# A nanobody against a TetR family regulator

A glutamate projects from a helix of the target, a TetR family transcriptional regulator from a Rhodospirillaceae bacterium, among other acidic residues and hydrophobic patches. The binder facing it is a 115-residue nanobody. All structures here, and all verdicts on whether binding rises, falls or holds, are computed rather than measured.

Target sequence: MSEKQRNKAESPNRKIILIDTTLSLAGELGWPSVTLQLIGKTANVPLSEVSAIFSSKWDILEAFRERTDLLLTAGKSANLSGQSAKDRLFDILMARIEIIEPWKAGIGSIARHAVAQPITGIRLFTSLNKSMECMIEHVNAKIQGPGKLIQSRGLTLIYLLVLRRWIGDHSSDLGPTMAELNERLISADQLISRICGWRKYQA

Starting nanobody: QVQLQESGGGLVQPGGSLRLSCAASGSSFSRYWFGWYRQPPGKQREWVATITVLGLTKYADSVKGRFAISRDNAKNTVYLQMNDLKPEDTAVYYCNARYRSSSSWGQGTQVTVSS

Computed backbone of the complex, before any changes:
């Protein structure tokens, strides 16, 4: 079997398996215990093949983030008449939480590690900010003017606070998580309205 | 706000099957998470199953493999297919809908599993 032909046929399935295995191991054993060697052993993928695809377990997390965002944006933009930008952001971020729900234990372990390790926290914030820019773009929720640079970072902070609630939310309907996200988006929307109104008068 | 009405309950023998329906009226059915809950005689209400906006499903361990939750957005209806019913499944079954900070409940439908 040619190397080129085998790589074409196997790479997407292999990436999926490695990502899923990584998140599962993080939940079962804790993030610090997860290594590329353990991932490969658990997934029945030689370490040489794991290393050819991913340089580190952090690259696997980035691939998880990218896969999550791809799943969210593969459908049509839900730009419904009469729905505000705040409401579109609520819908897409709750959908994002639905997609990651199976990996809650693993994500919780990574979050606990990030709290203990500031460099890890900065890395994860920067990575999730890319996702928030993507979400804002996909649902056509960009604000105009200088606030747009702050918008994605503000949404990243909101999302991280909601993830904190979500990690501790054991309810069947994620009521507390939904309430947190809704309240945070309302507060942010009110703040943006004051800032944009202030800038309008300066012009 | 959504208004919910359950139906399809009744008396069934052990090992039998029932299909519960939850008809939703009001706005925006497709944005809601739906759940089935049950209240056995003399006990507190307990969770049975959840279906999300994206169609992901979750089940209580006691019903996993026997019950199936589904939704039909075109008919604004949520279903609970209950197979291999046991006497301990006897309860009033409630439909629940959640979106943002609001939560709505139906009036319930009685399911009795008895010889």

Numbering is sequential along each chain, not by an antibody scheme. Substitutions are always in the binder, and each mutant is built on and compared with the baseline, the best design so far.

## CDR2 and CDR3

Do asparagines in place of Thr52 and Val53, with glycine in place of Arg98, strengthen, weaken or preserve binding?

Prediction: They weaken it greatly. No reliable pose emerges. The baseline's Thr52 hydrogen-bonds to target Glu98, Val53 grazes that residue, and Arg98 forms a salt bridge with target Asp173. No single substitution can be blamed.

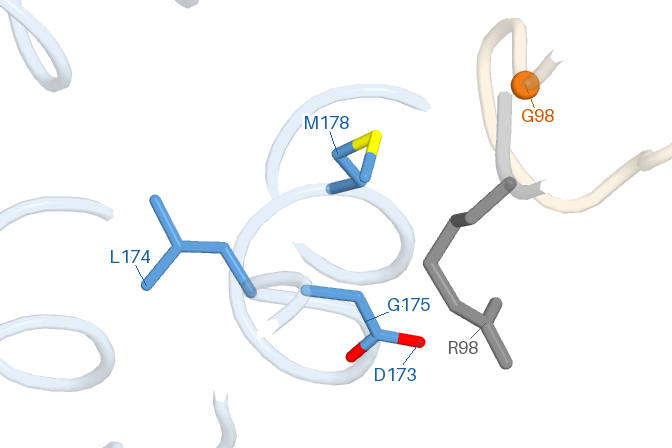
Glycine in place of Arg98, with the old residue gray, the new orange, and target Asp173, Gly175 and Met178 blue. Each close-up shows one of several predicted models, with close polar atoms joined by dashes; the description keeps to bonds found in a majority of the models.

Could methionine in place of Tyr99 cost the binder some grip?

Prediction: Yes, the grip loosens sharply. Tyrosine rests against target Phe90 and hydrogen-bonds to target Asp91. Methionine, lacking ring and hydroxyl, holds no lasting contact, and binder Trp33 loses its hydrogen bond to target Glu98.

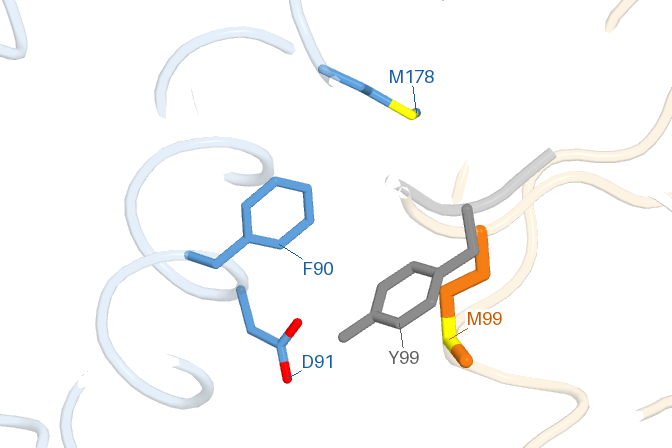
Methionine in place of Tyr99, near target Phe90 and Asp91.

Would isoleucine in place of Tyr99 make binding worse or better?

Prediction: Far worse. The mutant cannot be placed confidently, suggesting that hydrophobicity alone cannot replace tyrosine's contacts.

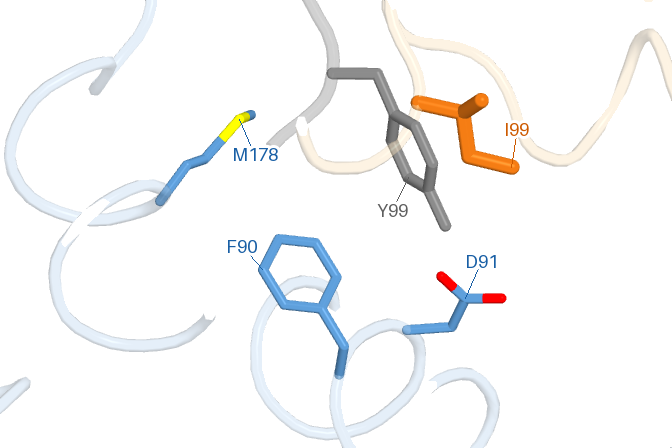
Isoleucine in place of Tyr99, near target Phe90 and Asp91.

How does the mutant with threonine in place of Arg100 bind compared with the baseline?

Prediction: More tightly, and it becomes the baseline. Threonine keeps contact with target Phe90 and Asn182 but gives up the salt bridge to target Asp87. The contacts do not explain the gain.

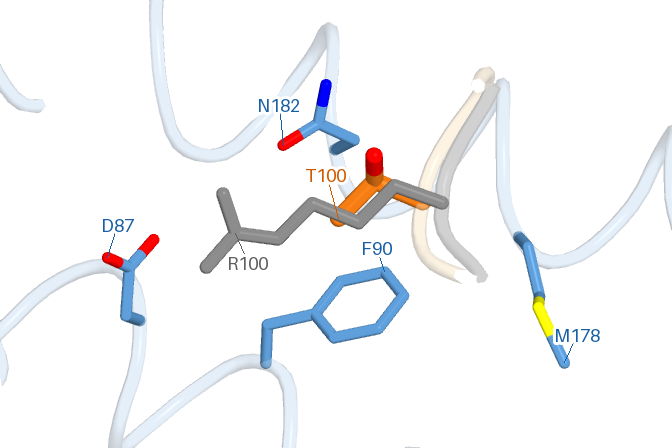
Threonine in place of Arg100, near target Asp87, Phe90 and Asn182.

Do alanine in place of Thr52, arginine in place of Lys58 and isoleucine in place of Ser101 strengthen, weaken or preserve binding?

Prediction: They strengthen it, and all three carry forward. Where lysine only brushed the target, Arg58 forms a salt bridge with target Glu101 and hydrogen-bonds to the backbone of target Ser171 and Ser172. Ile101 leans on target Ala179, which serine hardly reached.

Ala52 still touches target Glu98 but loses threonine's hydrogen bond, and binder Trp33 releases that glutamate too. The binder's backbone at Val53, Gly55 and Leu56 now bonds to it, perhaps because alanine leaves room for the loop to cradle the carboxylate. Credit belongs to the combination.

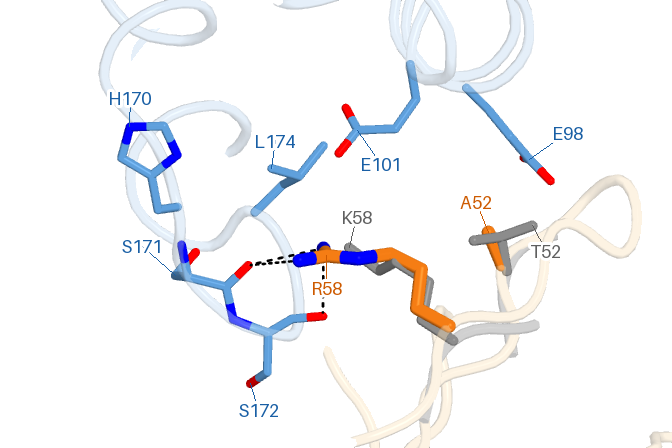
Arginine in place of Lys58 and alanine in place of Thr52, near target Glu98, Glu101, Ser171 and Ser172.

## Along CDR2

Could histidine in place of Leu54 loosen the binder's grip?

Prediction: Yes, severely. Leucine nestles against target Ala95, Glu98 and Ile99, whereas the mutant finds no dependable pose. A polar ring probably suits this largely nonpolar patch poorly.

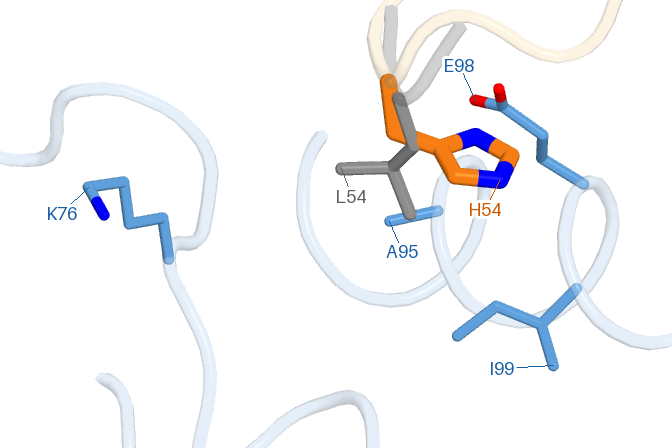
Histidine in place of Leu54, overlaid on the baseline pose near target Ala95, Glu98 and Ile99.

Would leucine in place of Arg58 make binding worse or better?

Prediction: Much worse. Leucine can supply neither the salt bridge to target Glu101 nor the hydrogen bonds to the target loop, which may explain why the pose becomes uncertain.

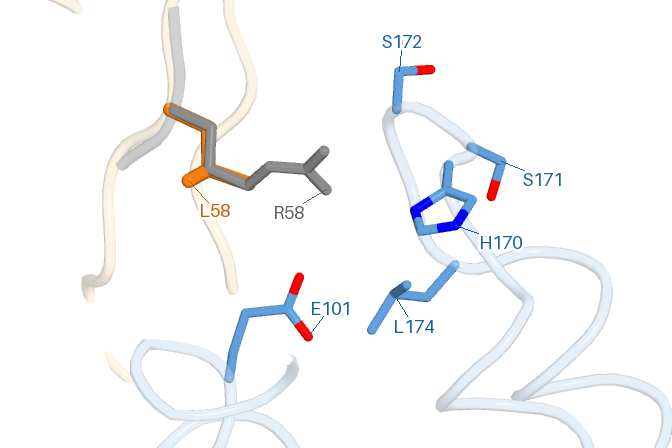
Leucine in place of Arg58, overlaid on the baseline pose near target Glu101, Ser171 and Ser172.

With serine in place of Leu56, how does binding compare with the baseline?

Prediction: It is about the same, so leucine stays. Serine loses contact with target Glu101 but keeps the backbone hydrogen bond to target Glu98 and adds one from its hydroxyl. Binder Arg31 also settles against target Asp91. Gains and losses seem to cancel.

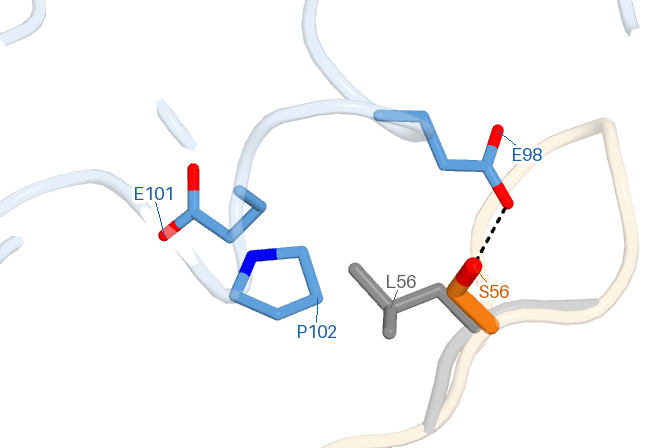
Serine in place of Leu56, near target Glu98, Glu101 and Pro102.

Does glycine in place of Leu54 strengthen, weaken or preserve binding?

Prediction: It weakens it greatly. No convincing pose remains, plausibly because glycine uncovers target Ala95 and Ile99 and makes the binder's loop more flexible.

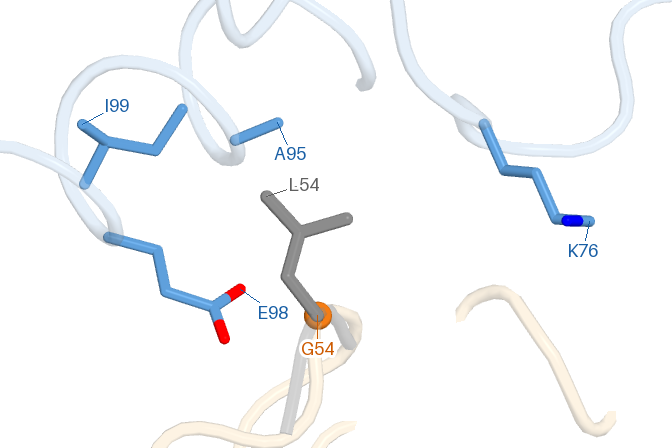
Glycine in place of Leu54, overlaid on the baseline pose near target Ala95 and Ile99.

## CDR3 and the other loops

Could tyrosine in place of Arg98 cost the binder some grip?

Prediction: Yes, a great deal. Tyrosine still lies against target Asp173, Gly175 and Met178, and adds a hydrogen bond to that glycine's backbone. The salt bridge to the aspartate is gone, however, suggesting that charge matters beyond filling the space.

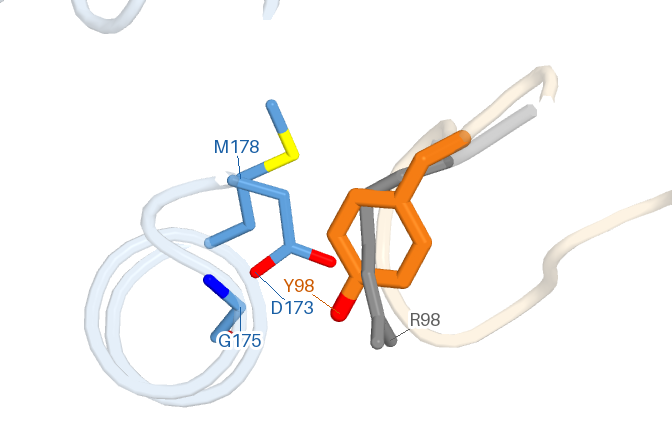
Tyrosine in place of Arg98, near target Asp173, Gly175 and Met178.

Would histidine in place of Tyr99 make binding worse or better?

Prediction: Far worse. Histidine preserves the hydrogen bond to target Asp91 but loses contact with target Phe90. Alongside the methionine and isoleucine results, this points to a need for tyrosine's larger aromatic ring.

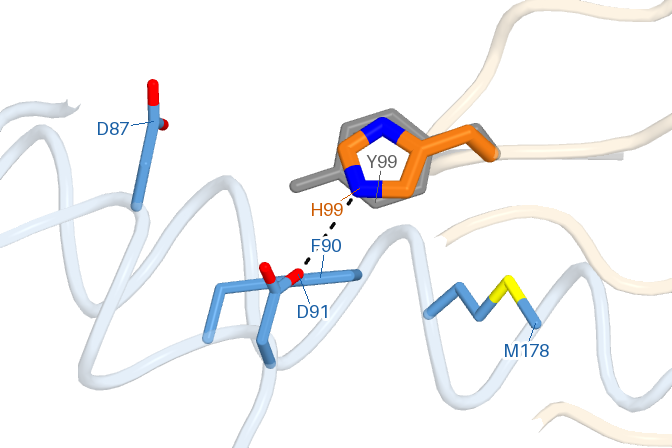
Histidine in place of Tyr99, near target Phe90 and Asp91.

With tyrosine in place of Arg31, isoleucine in place of Trp33 and arginine in place of Tyr99, how does binding compare?

Prediction: It is much weaker, without a trustworthy pose. The substitutions remove Arg31's charge beside target Asp91, Trp33's ring against target Asp173, Leu174 and Met178, and Tyr99's ring against target Phe90. Their effects cannot be separated.

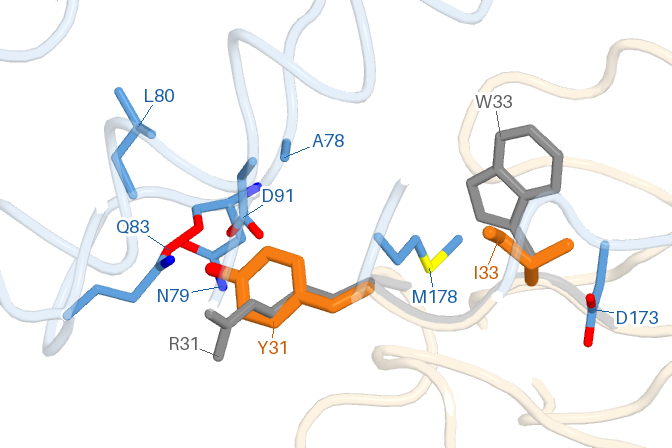
Isoleucine in place of Trp33 and tyrosine in place of Arg31, overlaid on the baseline pose near target Gln83, Asp91 and Met178.

Does isoleucine in place of Leu54 strengthen, weaken or preserve binding?

Prediction: It weakens it sharply. Isoleucine retains contact with target Ile99 but loses target Ala95 and Glu98, including the backbone hydrogen bond. Since leucine and isoleucine are isomers, shape probably matters: isoleucine branches closer to the backbone.

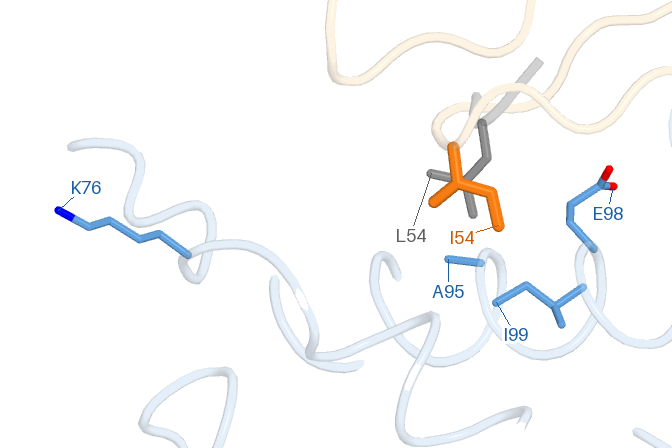
Isoleucine in place of Leu54, near target Ala95, Glu98 and Ile99.

Could arginine in place of Trp33, phenylalanine in place of Arg98 and serine in place of Thr100 loosen the grip?

Prediction: Yes, drastically. The pose is unresolved. Trp33 and Arg98 both cover target Asp173 and Met178 in the baseline, so replacing them may disrupt that patch, though serine could also contribute.

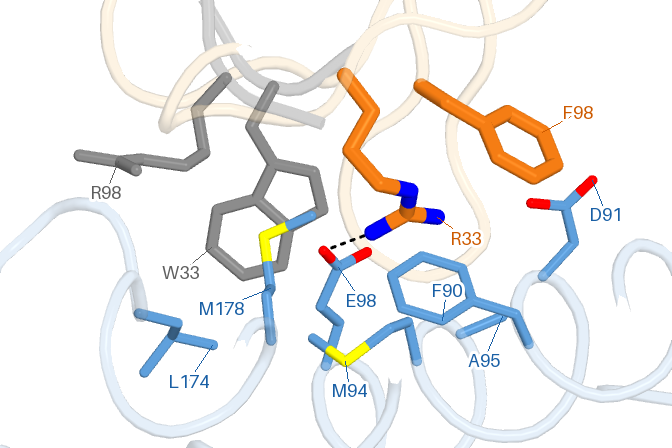
Arginine in place of Trp33 and phenylalanine in place of Arg98, near target Met94, Leu174 and Met178.

Would glycine in place of Arg98, asparagine in place of Tyr99 and serine in place of Thr100 make binding worse or better?

Prediction: Much worse. No clear binding mode appears. Shrinking these neighbors together probably strips CDR3 of its hold on target Asp173, Phe90 and Asp91.

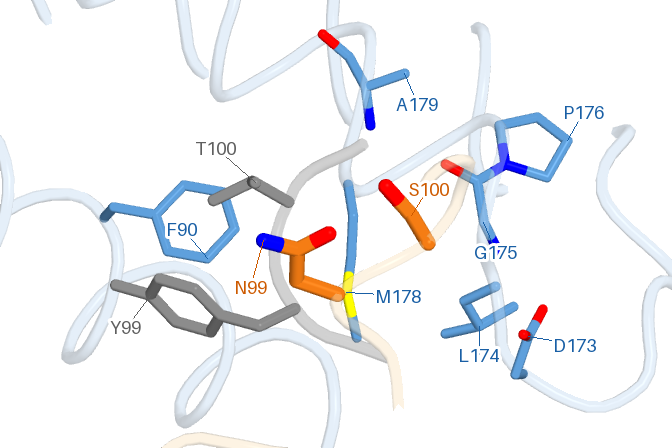
Serine in place of Thr100 and asparagine in place of Tyr99, overlaid on the baseline pose near target Phe90 and Met178.

With alanine in place of Arg98, how does binding compare with the baseline?

Prediction: It is weaker. Alanine loses the salt bridge and only skims target Asp173 and Met178, while binder Tyr99 gains close contact with target Asp91. The penalty is smaller than with tyrosine at position 98, a difference the contacts do not settle.

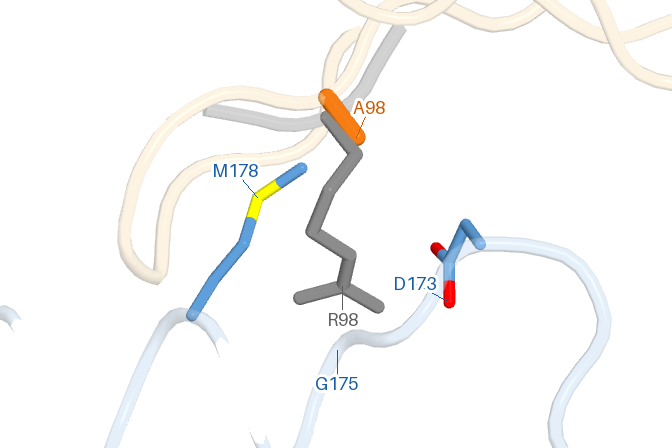
Alanine in place of Arg98, near target Asp173, Gly175 and Met178.

Does lysine in place of Thr100 strengthen, weaken or preserve binding?

Prediction: It strengthens it, and lysine joins the baseline. It keeps contact with target Phe90 and Asn182 and forms a salt bridge with target Asp87, despite the like charge of target Lys86 nearby. Binder Tyr99 also presses against target Asp91. The original arginine made this bridge too, yet trailed threonine, so lysine's slimmer tip may fit better.

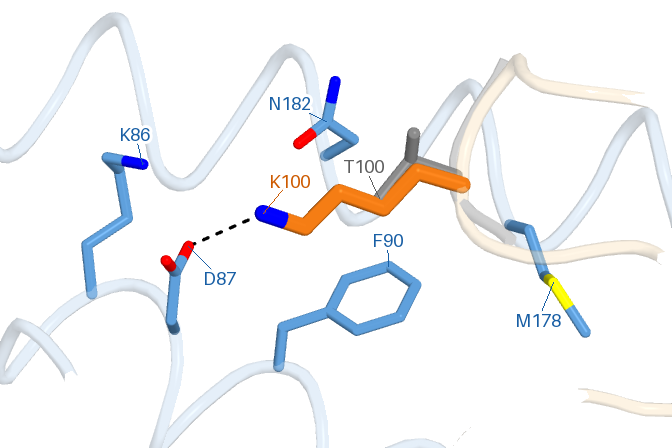
Lysine in place of Thr100, near target Lys86, Asp87, Phe90 and Asn182.

Could leucine in place of Ala52 cost the binder some grip?

Prediction: Yes, a great deal. Leucine still touches target Glu98, and binder Thr50 gains contact with target Asp173. But binder Tyr37 loses its hydrogen bond to target Ser172, while binder Arg98 and Ile101 part from target Gly175 and Ala179, respectively. The added bulk may shift the whole nanobody.

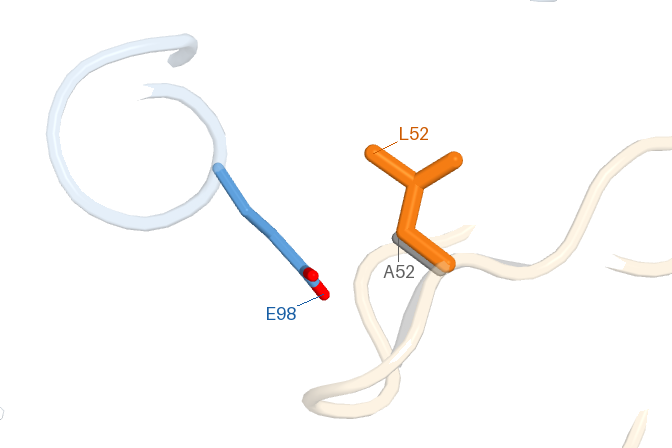
Leucine in place of Ala52, near target Glu98.

## The whole interface

The best design carries Ala52, Arg58, Lys100 and Ile101. It is predicted to bind far better than the starting nanobody, with a confidently modelled interface.

Final sequence: QVQLQESGGGLVQPGGSLRLSCAASGSSFSRYWFGWYRQPPGKQREWVATIAVLGLTRYADSVKGRFAISRDNAKNTVYLQMNDLKPEDTAVYYCNARYKISSSWGQGTQVTVSS

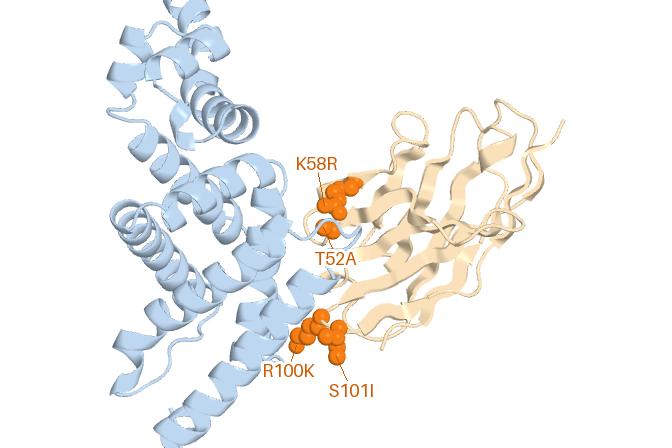
The final complex, with the target pale blue, the binder pale orange and the substituted side chains as orange spheres.

The predictions favor positive charges facing the target's acids: binder Arg31 at Asp91, Arg58 at Glu101, Arg98 at Asp173 and Lys100 at Asp87. They also favor closely fitted shapes, with binder Tyr99 against target Phe90 and binder Leu54 against target Ala95 and Ile99. Binder Trp33 and Ile101 add hydrophobic contact, though neither is tested alone.

Around target Glu98, the favored binder offers backbone hydrogen bonds and a small residue at position 52, while position 56 accepts leucine or serine. The predictions argue against bulk at binder position 52, neutral residues at 58 or 98, and even similar-looking replacements for Leu54 or Tyr99.